Tuning a minibinder against a YceI-like protein

A methionine sits just ahead of two glycines in a loop of the target, a lipid/polyisoprenoid-binding YceI-like domain-containing protein from the Chryseobacterium group. Its flexible, oily side chain is one of several methionines at the site addressed by a 79-residue minibinder.

Target sequence: MKLLYLLFGFITIVAQAQDNFVQINGNTNVNSFRCVNNKFKAETGVYTFSEKTLPNIILKVNDFDCGNKMMTKDFQKILNSEKYPEMTIKFINFTKTQKSYNAVVEVRMMNQSKRYNVEFNVENNKMIGRKNVKFSDFNITPPKKMGGMIVVKDDLNLIFSLSTKI

Starting binder sequence: QKYPVFHWSLFDDPPPNLERFPEDIQEQRAKLKRLERQYLAAKGDDERRREIHKEFIREIYVLFRMLQRYQRELERAAQ

Predicted structure:
Amino acid sequence: MKLLYLLFGFITIVAQAQDNFVQINGNTNVNSFRCVNNKFKAETGVYTFSEKTLPNIILKVNDFDCGNKMMTKDFQKILNSEKYPEMTIKFINFTKTQKSYNAVVEVRMMNQSKRYNVEFNVENNKMIGRKNVKFSDFNITPPKKMGGMIVVKDDLNLIFSLSTKI
Amino acid sequence: QKYPVFHWSLFDDPPPNLERFPEDIQEQRAKLKRLERQYLAAKGDDERRREIHKEFIREIYVLFRMLQRYQRELERAAQ
Repeated sequence: MKLLYLLFGFITIVAQAQDNFVQINGNTNVNSFRCVNNKFKAETGVYTFSEKTLPNIILKVNDFDCGNKMMTKDFQKILNSEKYPEMTIKFINFTKTQKSYNAVVEVRMMNQSKRYNVEFNVENNKMIGRKNVKFSDFNITPPKKMGGMIVVKDDLNLIFSLSTKI
Repeated sequence: QKYPVFHWSLFDDPPPNLERFPEDIQEQRAKLKRLERQYLAAKGDDERRREIHKEFIREIYVLFRMLQRYQRELERAAQ
């Protein structure tokens, strides 16, 4: 007696893409801007946070997208992307606290580097951190336009979202 | 969530590629540049400068709406 054969299709291939981004939020006296870079990947598929290995991320400034072509070009000019095509994010240290993680993160933008203490949380296999920084931290003077009636504010908000296994 | 269009370079002298913008955007930019000239000429007259600045704020939001409409038109044409 032949038994019933169950034919299982093994064609379910779920491509797990890294979903990494760095976001820069800023303001003027008349509007705000939000620029996202999601064009970078860890070589091994996730970022590793261990005593021996911490992320060293190189971003192309021209990969930032500010929601339209013209705003994106203005952002690239502020960062002088023709002379300084790369931005880097280097984790210097990484420690677990009771409910979160703390890191010293070195951000290089243009020809300046600054280190920040950043608190990170893990959510859905992502290491998520936020930090308020300033254009002036990087010797960037935001432009004033229209005799000073348009003013770009010095304060920026950085958001990091990095795929990780924990 | 879409942010307002931000075009600092549109206010440069000369602005890049101004002639490629629709006429209404070119005219609104010219209006804002006239307000800039009035603002600079009113140096030392704080009351006059505050009045010009208030009008400038109203008129720059008009320009932002024009630019948002133009952006949507470009996106449709690219599809």

That methionine is the target's M146. In the starting design, two binder helices gather around it and nearby M149 and I150, while a long binder loop lies against the target helix carrying M70, M71 and D74. All structures and binding effects here are computed, and none has been tested experimentally. Each mutant is built on the current lead, the best design so far, and compared with it.

In the F56L variant, the binder's predicted hold on the target is much weaker. F56, on the second helix, lies against target M146, M149 and I150, whereas the leucine mutant finds no reliable binding position. A broad ring probably spans these side chains in a way the smaller leucine cannot.

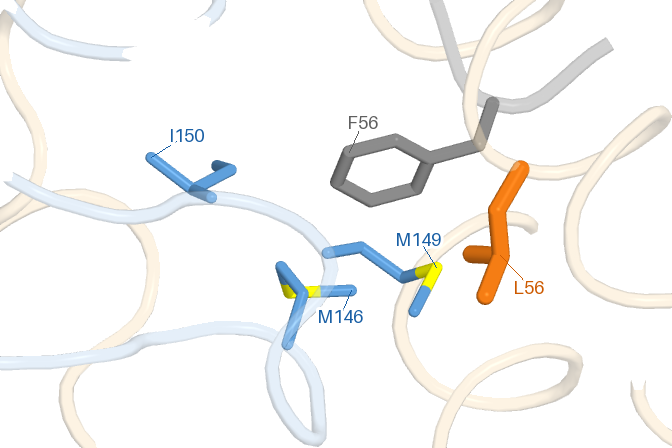
F56L beside target M146, M149 and I150, with the old side chain gray, the new one orange and target residues blue. The close-ups each come from a single predicted structure, whose polar contacts are dashed; only those that persist from model to model count as bonds in the text.

The binder bearing Y3F is predicted to engage the target about as tightly as the current lead. The loop tyrosine has no consistent partner, while phenylalanine rests on target S32 and R34. The added contact brings no evident benefit, so tyrosine stays.

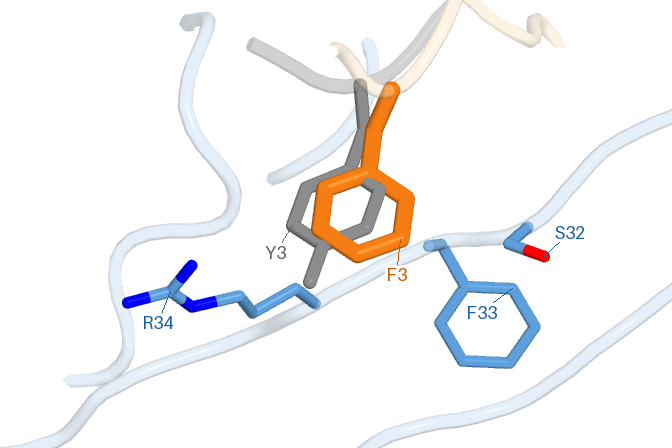
Y3F with target S32, F33 and R34.

Think of F6V with L32W as a large downgrade to predicted binding. Loop residue F6 leans on target M71, and L32, on the first helix, grazes M146. With one shrunk and the other enlarged, the modeled complex becomes uncertain. Either substitution could be responsible.

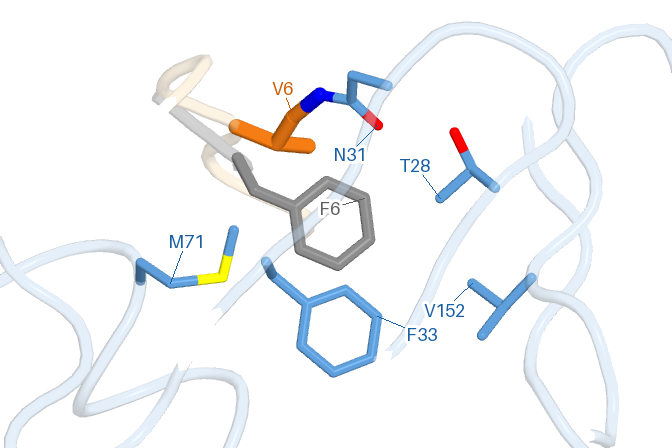
F6V with target T28, N31, F33, M71 and V152.

In the E36P variant, the modeled hold is weaker. E36, on the first helix, touches target M146 and hydrogen-bonds to the backbone of G147. Proline keeps only the M146 contact and may strain the helix. The binder shifts, and its W8 trades contacts with target D74, I78 and P143 for I150.

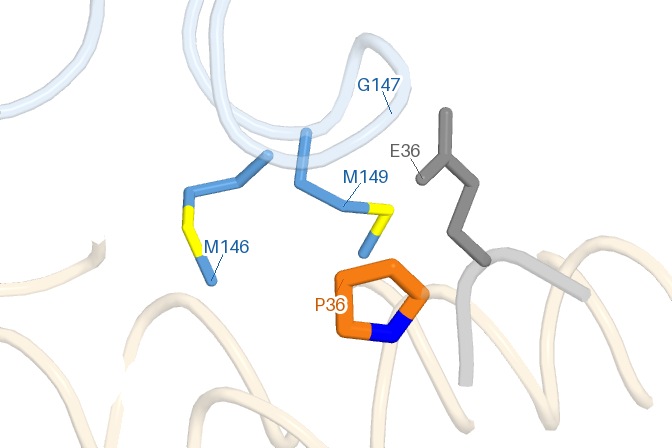
E36P with target M146, G147 and M149.

The binder bearing F21S is expected to engage about as tightly as the current lead. Serine gives up this loop position's contact with target M70, while the binder's H7 replaces its Q71 as the partner of target N68. The ring seems dispensable here, but without a gain the lead is unchanged.

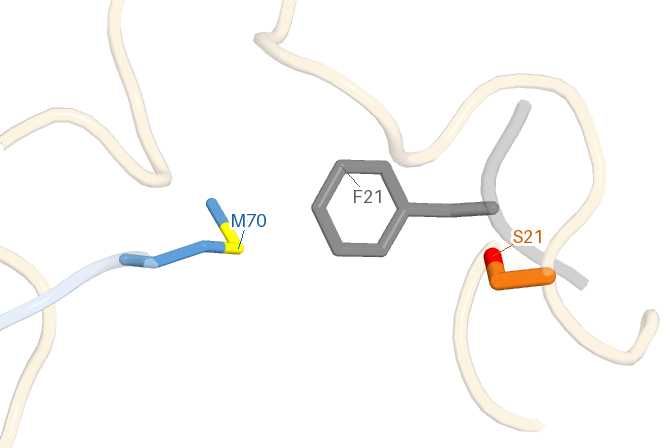
F21S with target M70.

Think of E36D as a major setback for computed binding. Aspartate keeps the charge but is one carbon shorter, and no dependable arrangement emerges. It may fall short of target M146 and G147 and, like proline, it suits a helix less well than glutamate.

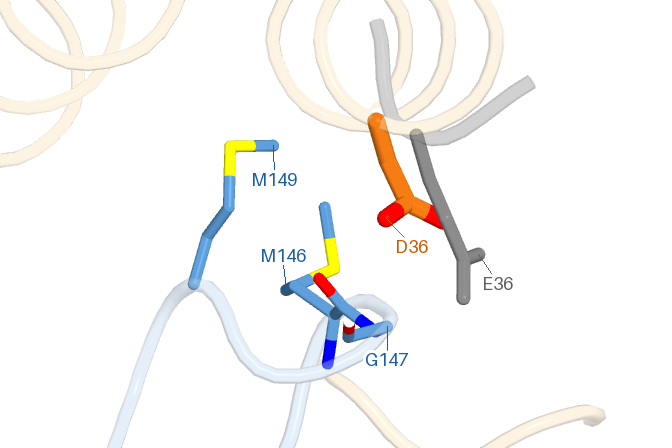
E36D with target M146, G147 and M149.

In the I60A variant, the predicted hold is far weaker. From the second helix, isoleucine bridges target V30 and I150, while alanine only brushes V30. The binder's F21 also leaves target M70, and its Y61 loses a hydrogen bond to the V30 backbone. Isoleucine's bulk likely helps seat the helix.

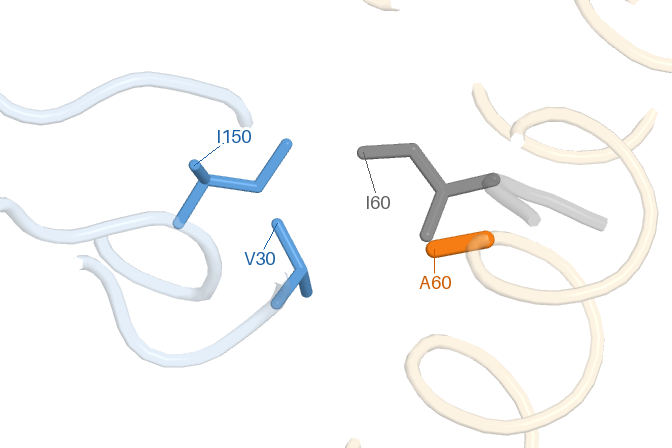
I60A with target V30 and I150.

The binder bearing H7P and F11L is predicted to engage more tightly than the current lead, and takes its place. Both substitutions lie in the loop. Proline keeps histidine's contact with target M70, and leucine keeps M146 but releases I150. The binder's E36 loses its bond to target G147, and its Q71 no longer rests on N68. These losses do not explain the gain. Proline might stiffen the loop, but neither substitution is tested alone.

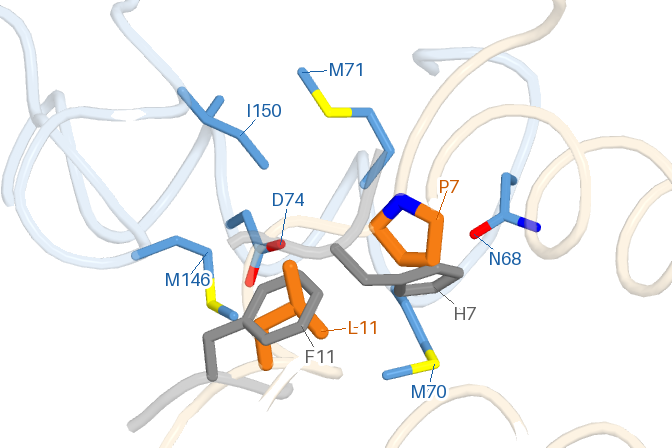
H7P and F11L with target N68, M70, M71, D74, M146 and I150.

Think of L32Y with E36Y as a steep drop in predicted binding. On the first helix, Y32 presses on target M146, which leucine only skims, and Y36 contacts M149 in place of M146. The binder's L11 gains target K145 and I150, but its F21 leaves M70. The rings may together crowd the target loop.

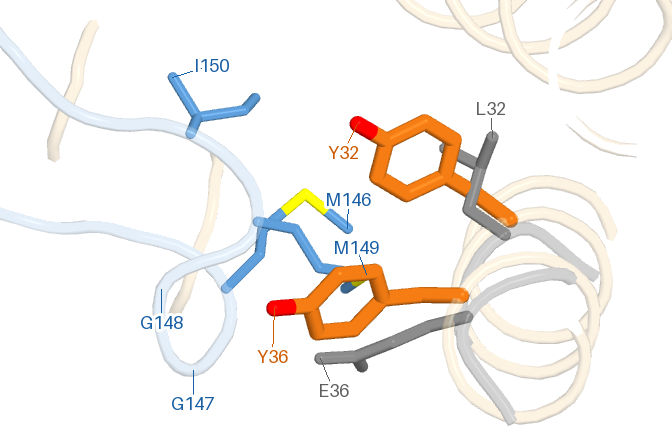
E36Y and L32Y, with the old binder laid onto the new pose, beside target M146, G147, G148, M149 and I150.

In the variant with D12L and K33Q, the computed hold is much weaker. Loop residue D12 forms a salt bridge with target K145, which leucine can only lean against. On the first helix, glutamine retains little of lysine's contact with M146. The binder's W8 also loses target I78 and P143. The missing charge pair is a plausible cause, though K33Q may contribute.

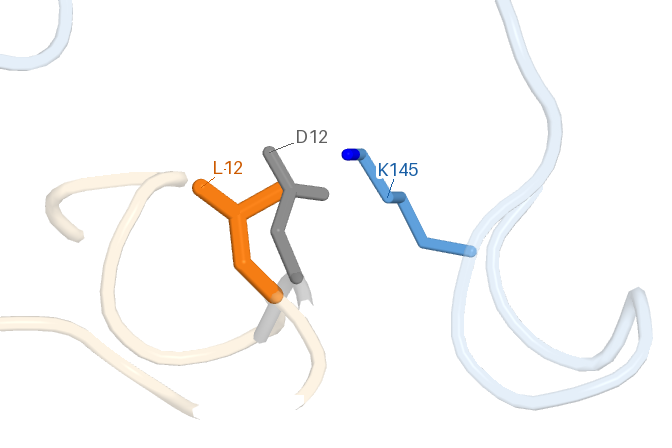
D12L with target K145.

The binder bearing F64M is predicted to engage less tightly than the current lead. On the second helix, methionine meets target V30 and N31 just as phenylalanine does, and the binder's W8 gains target K145. The contacts offer no clear reason for the decline.

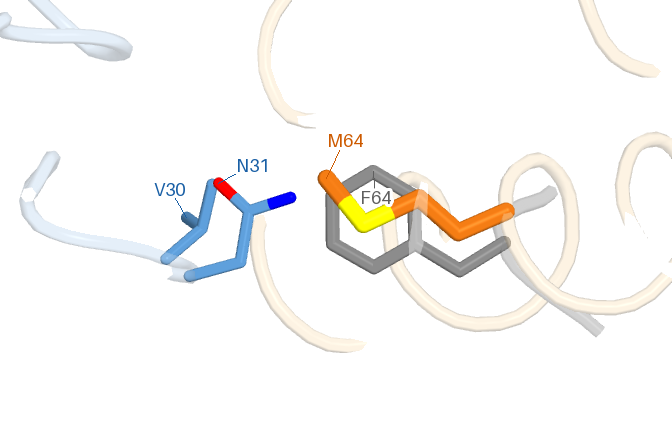
F64M with target V30 and N31.

Think of K2F as a downgrade to modeled binding. Neither lysine nor phenylalanine finds a steady target partner from the start of the loop, so the cause is not apparent at the interface.

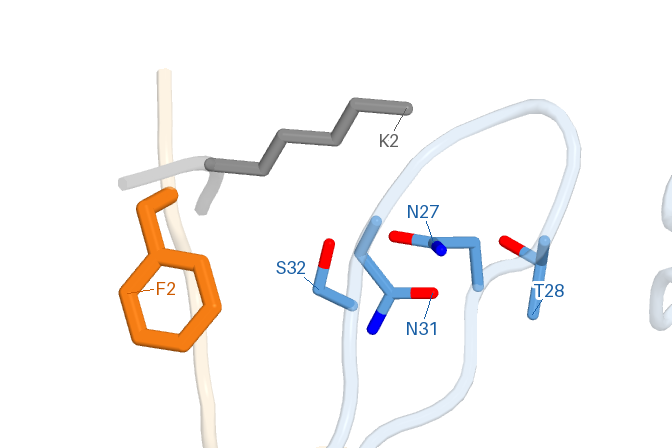
K2F with target N27, T28, N31 and S32.

In the F64I variant, the predicted hold is weaker. Isoleucine keeps target V30 but loses N31. Its shorter, branched side chain may lack the reach of phenylalanine or methionine.

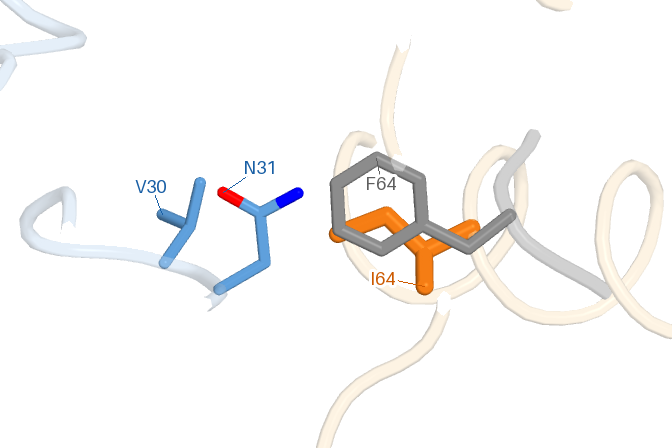
F64I with target V30 and N31.

The binder bearing P16A and Y39I is expected to engage less tightly than the current lead. Alanine loses the loop proline's light touch on target M70, while isoleucine, on the first helix, still meets M149 as tyrosine does. The binder's H53 loses a hydrogen bond to the M149 backbone, and its W8 leaves target P143. A looser loop or the smaller helix side chain could be responsible.

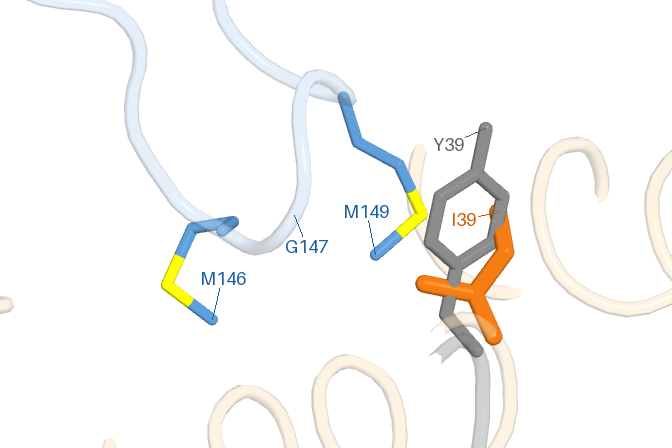
Y39I with target M146, G147 and M149.

Think of F6L as an upgrade to predicted binding, and the new lead. By now F6 rests on target I150, whereas leucine lightly touches N31, M71 and I150. The neighboring P7 gains target M71, although the binder's Q71 loses a bond to the target's G67 backbone. Leucine may let the loop settle closer. The earlier valine, also smaller than phenylalanine, came paired with L32W and so says little about size.

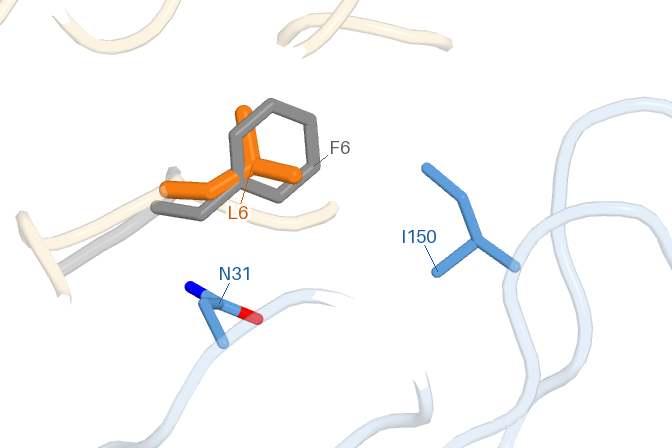
F6L with target N31 and I150.

In the W8Y variant, the modeled hold is far weaker. The loop tryptophan nestles among target F33, M71, D74, F75, I78, P143 and V152, and its backbone hydrogen-bonds to D74. Tyrosine lies against K145 and I150 instead, and the binder's P4, V5 and P7 lose contacts too. The larger indole probably fills this pocket and anchors the surrounding loop.

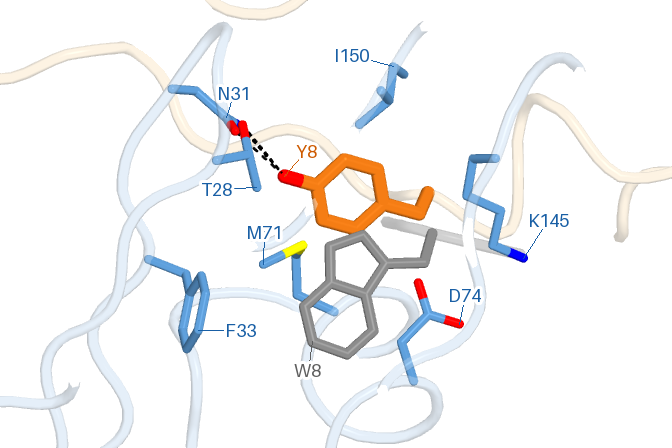
W8Y with target T28, N31, F33, M71, D74, K145 and I150.

The binder bearing F64M, now built on the lead containing L6, is predicted to engage more tightly and becomes the current lead. Methionine again preserves the contacts with target V30 and N31, and this time the binder's L10 gains target M70. Only F6L distinguishes this background from the earlier one, suggesting that the two positions influence each other, although variation between predictions could also contribute.

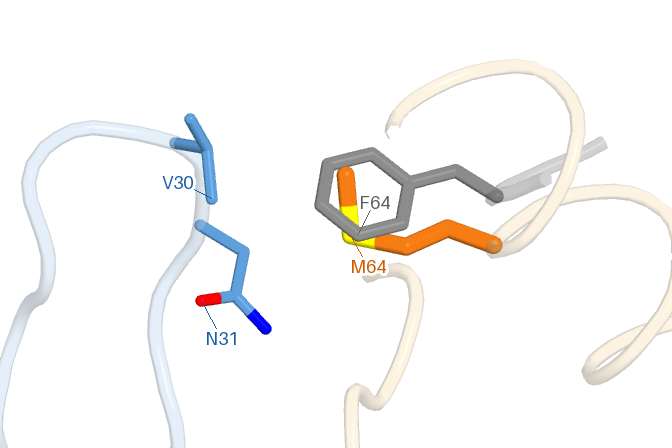
F64M with target V30 and N31.

Think of S9G with F21W as a step down in computed binding. Glycine keeps the loop's backbone hydrogen bond to target D74 but loses serine's side-chain bond. Tryptophan still meets target M70, while the binder's L10 leaves it. Losing the hydroxyl may matter, but so may the added bulk.

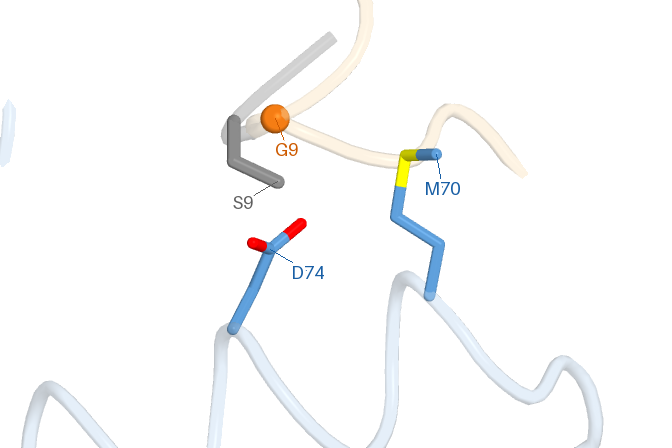
S9G with target M70 and D74.

The best design overall carries F6L, H7P, F11L and F64M. It is predicted to bind far better than the starting design, with a confidently modeled interface.

Final binder sequence: QKYPVLPWSLLDDPPPNLERFPEDIQEQRAKLKRLERQYLAAKGDDERRREIHKEFIREIYVLMRMLQRYQRELERAAQ

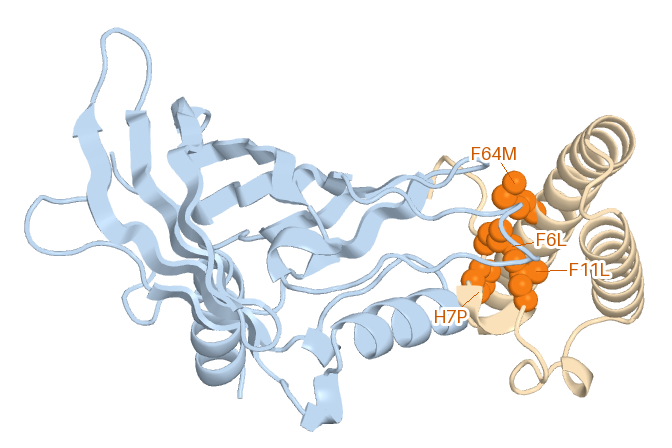
The final complex, with the target pale blue, the binder pale orange and side chains that differ from the start as orange spheres.

For this target, the predictions favor tryptophan at binder position 8, filling the pocket around target F33, M71, I78, P143 and V152. They also favor phenylalanine at 56 against target M146, M149 and I150, and a bulky hydrophobe such as isoleucine at 60 between V30 and I150. Glutamate at 36 fares better than proline or aspartate beside target M146 and G147. With less certainty, because they are changed only in pairs, binder S9 is worth keeping for target D74, D12 for K145, K33 for M146 and Y39 for M149.

The modeled gains come from leucine at binder position 6, proline at 7 together with leucine at 11, and methionine at 64 once L6 is present. Positions 3 and 21 tolerate phenylalanine and serine, respectively. The predictions argue against shrinking the anchors at 8, 56 and 60, placing isoleucine at 64 or phenylalanine at 2, and combining tyrosines at 32 and 36 beside the target's methionine loop.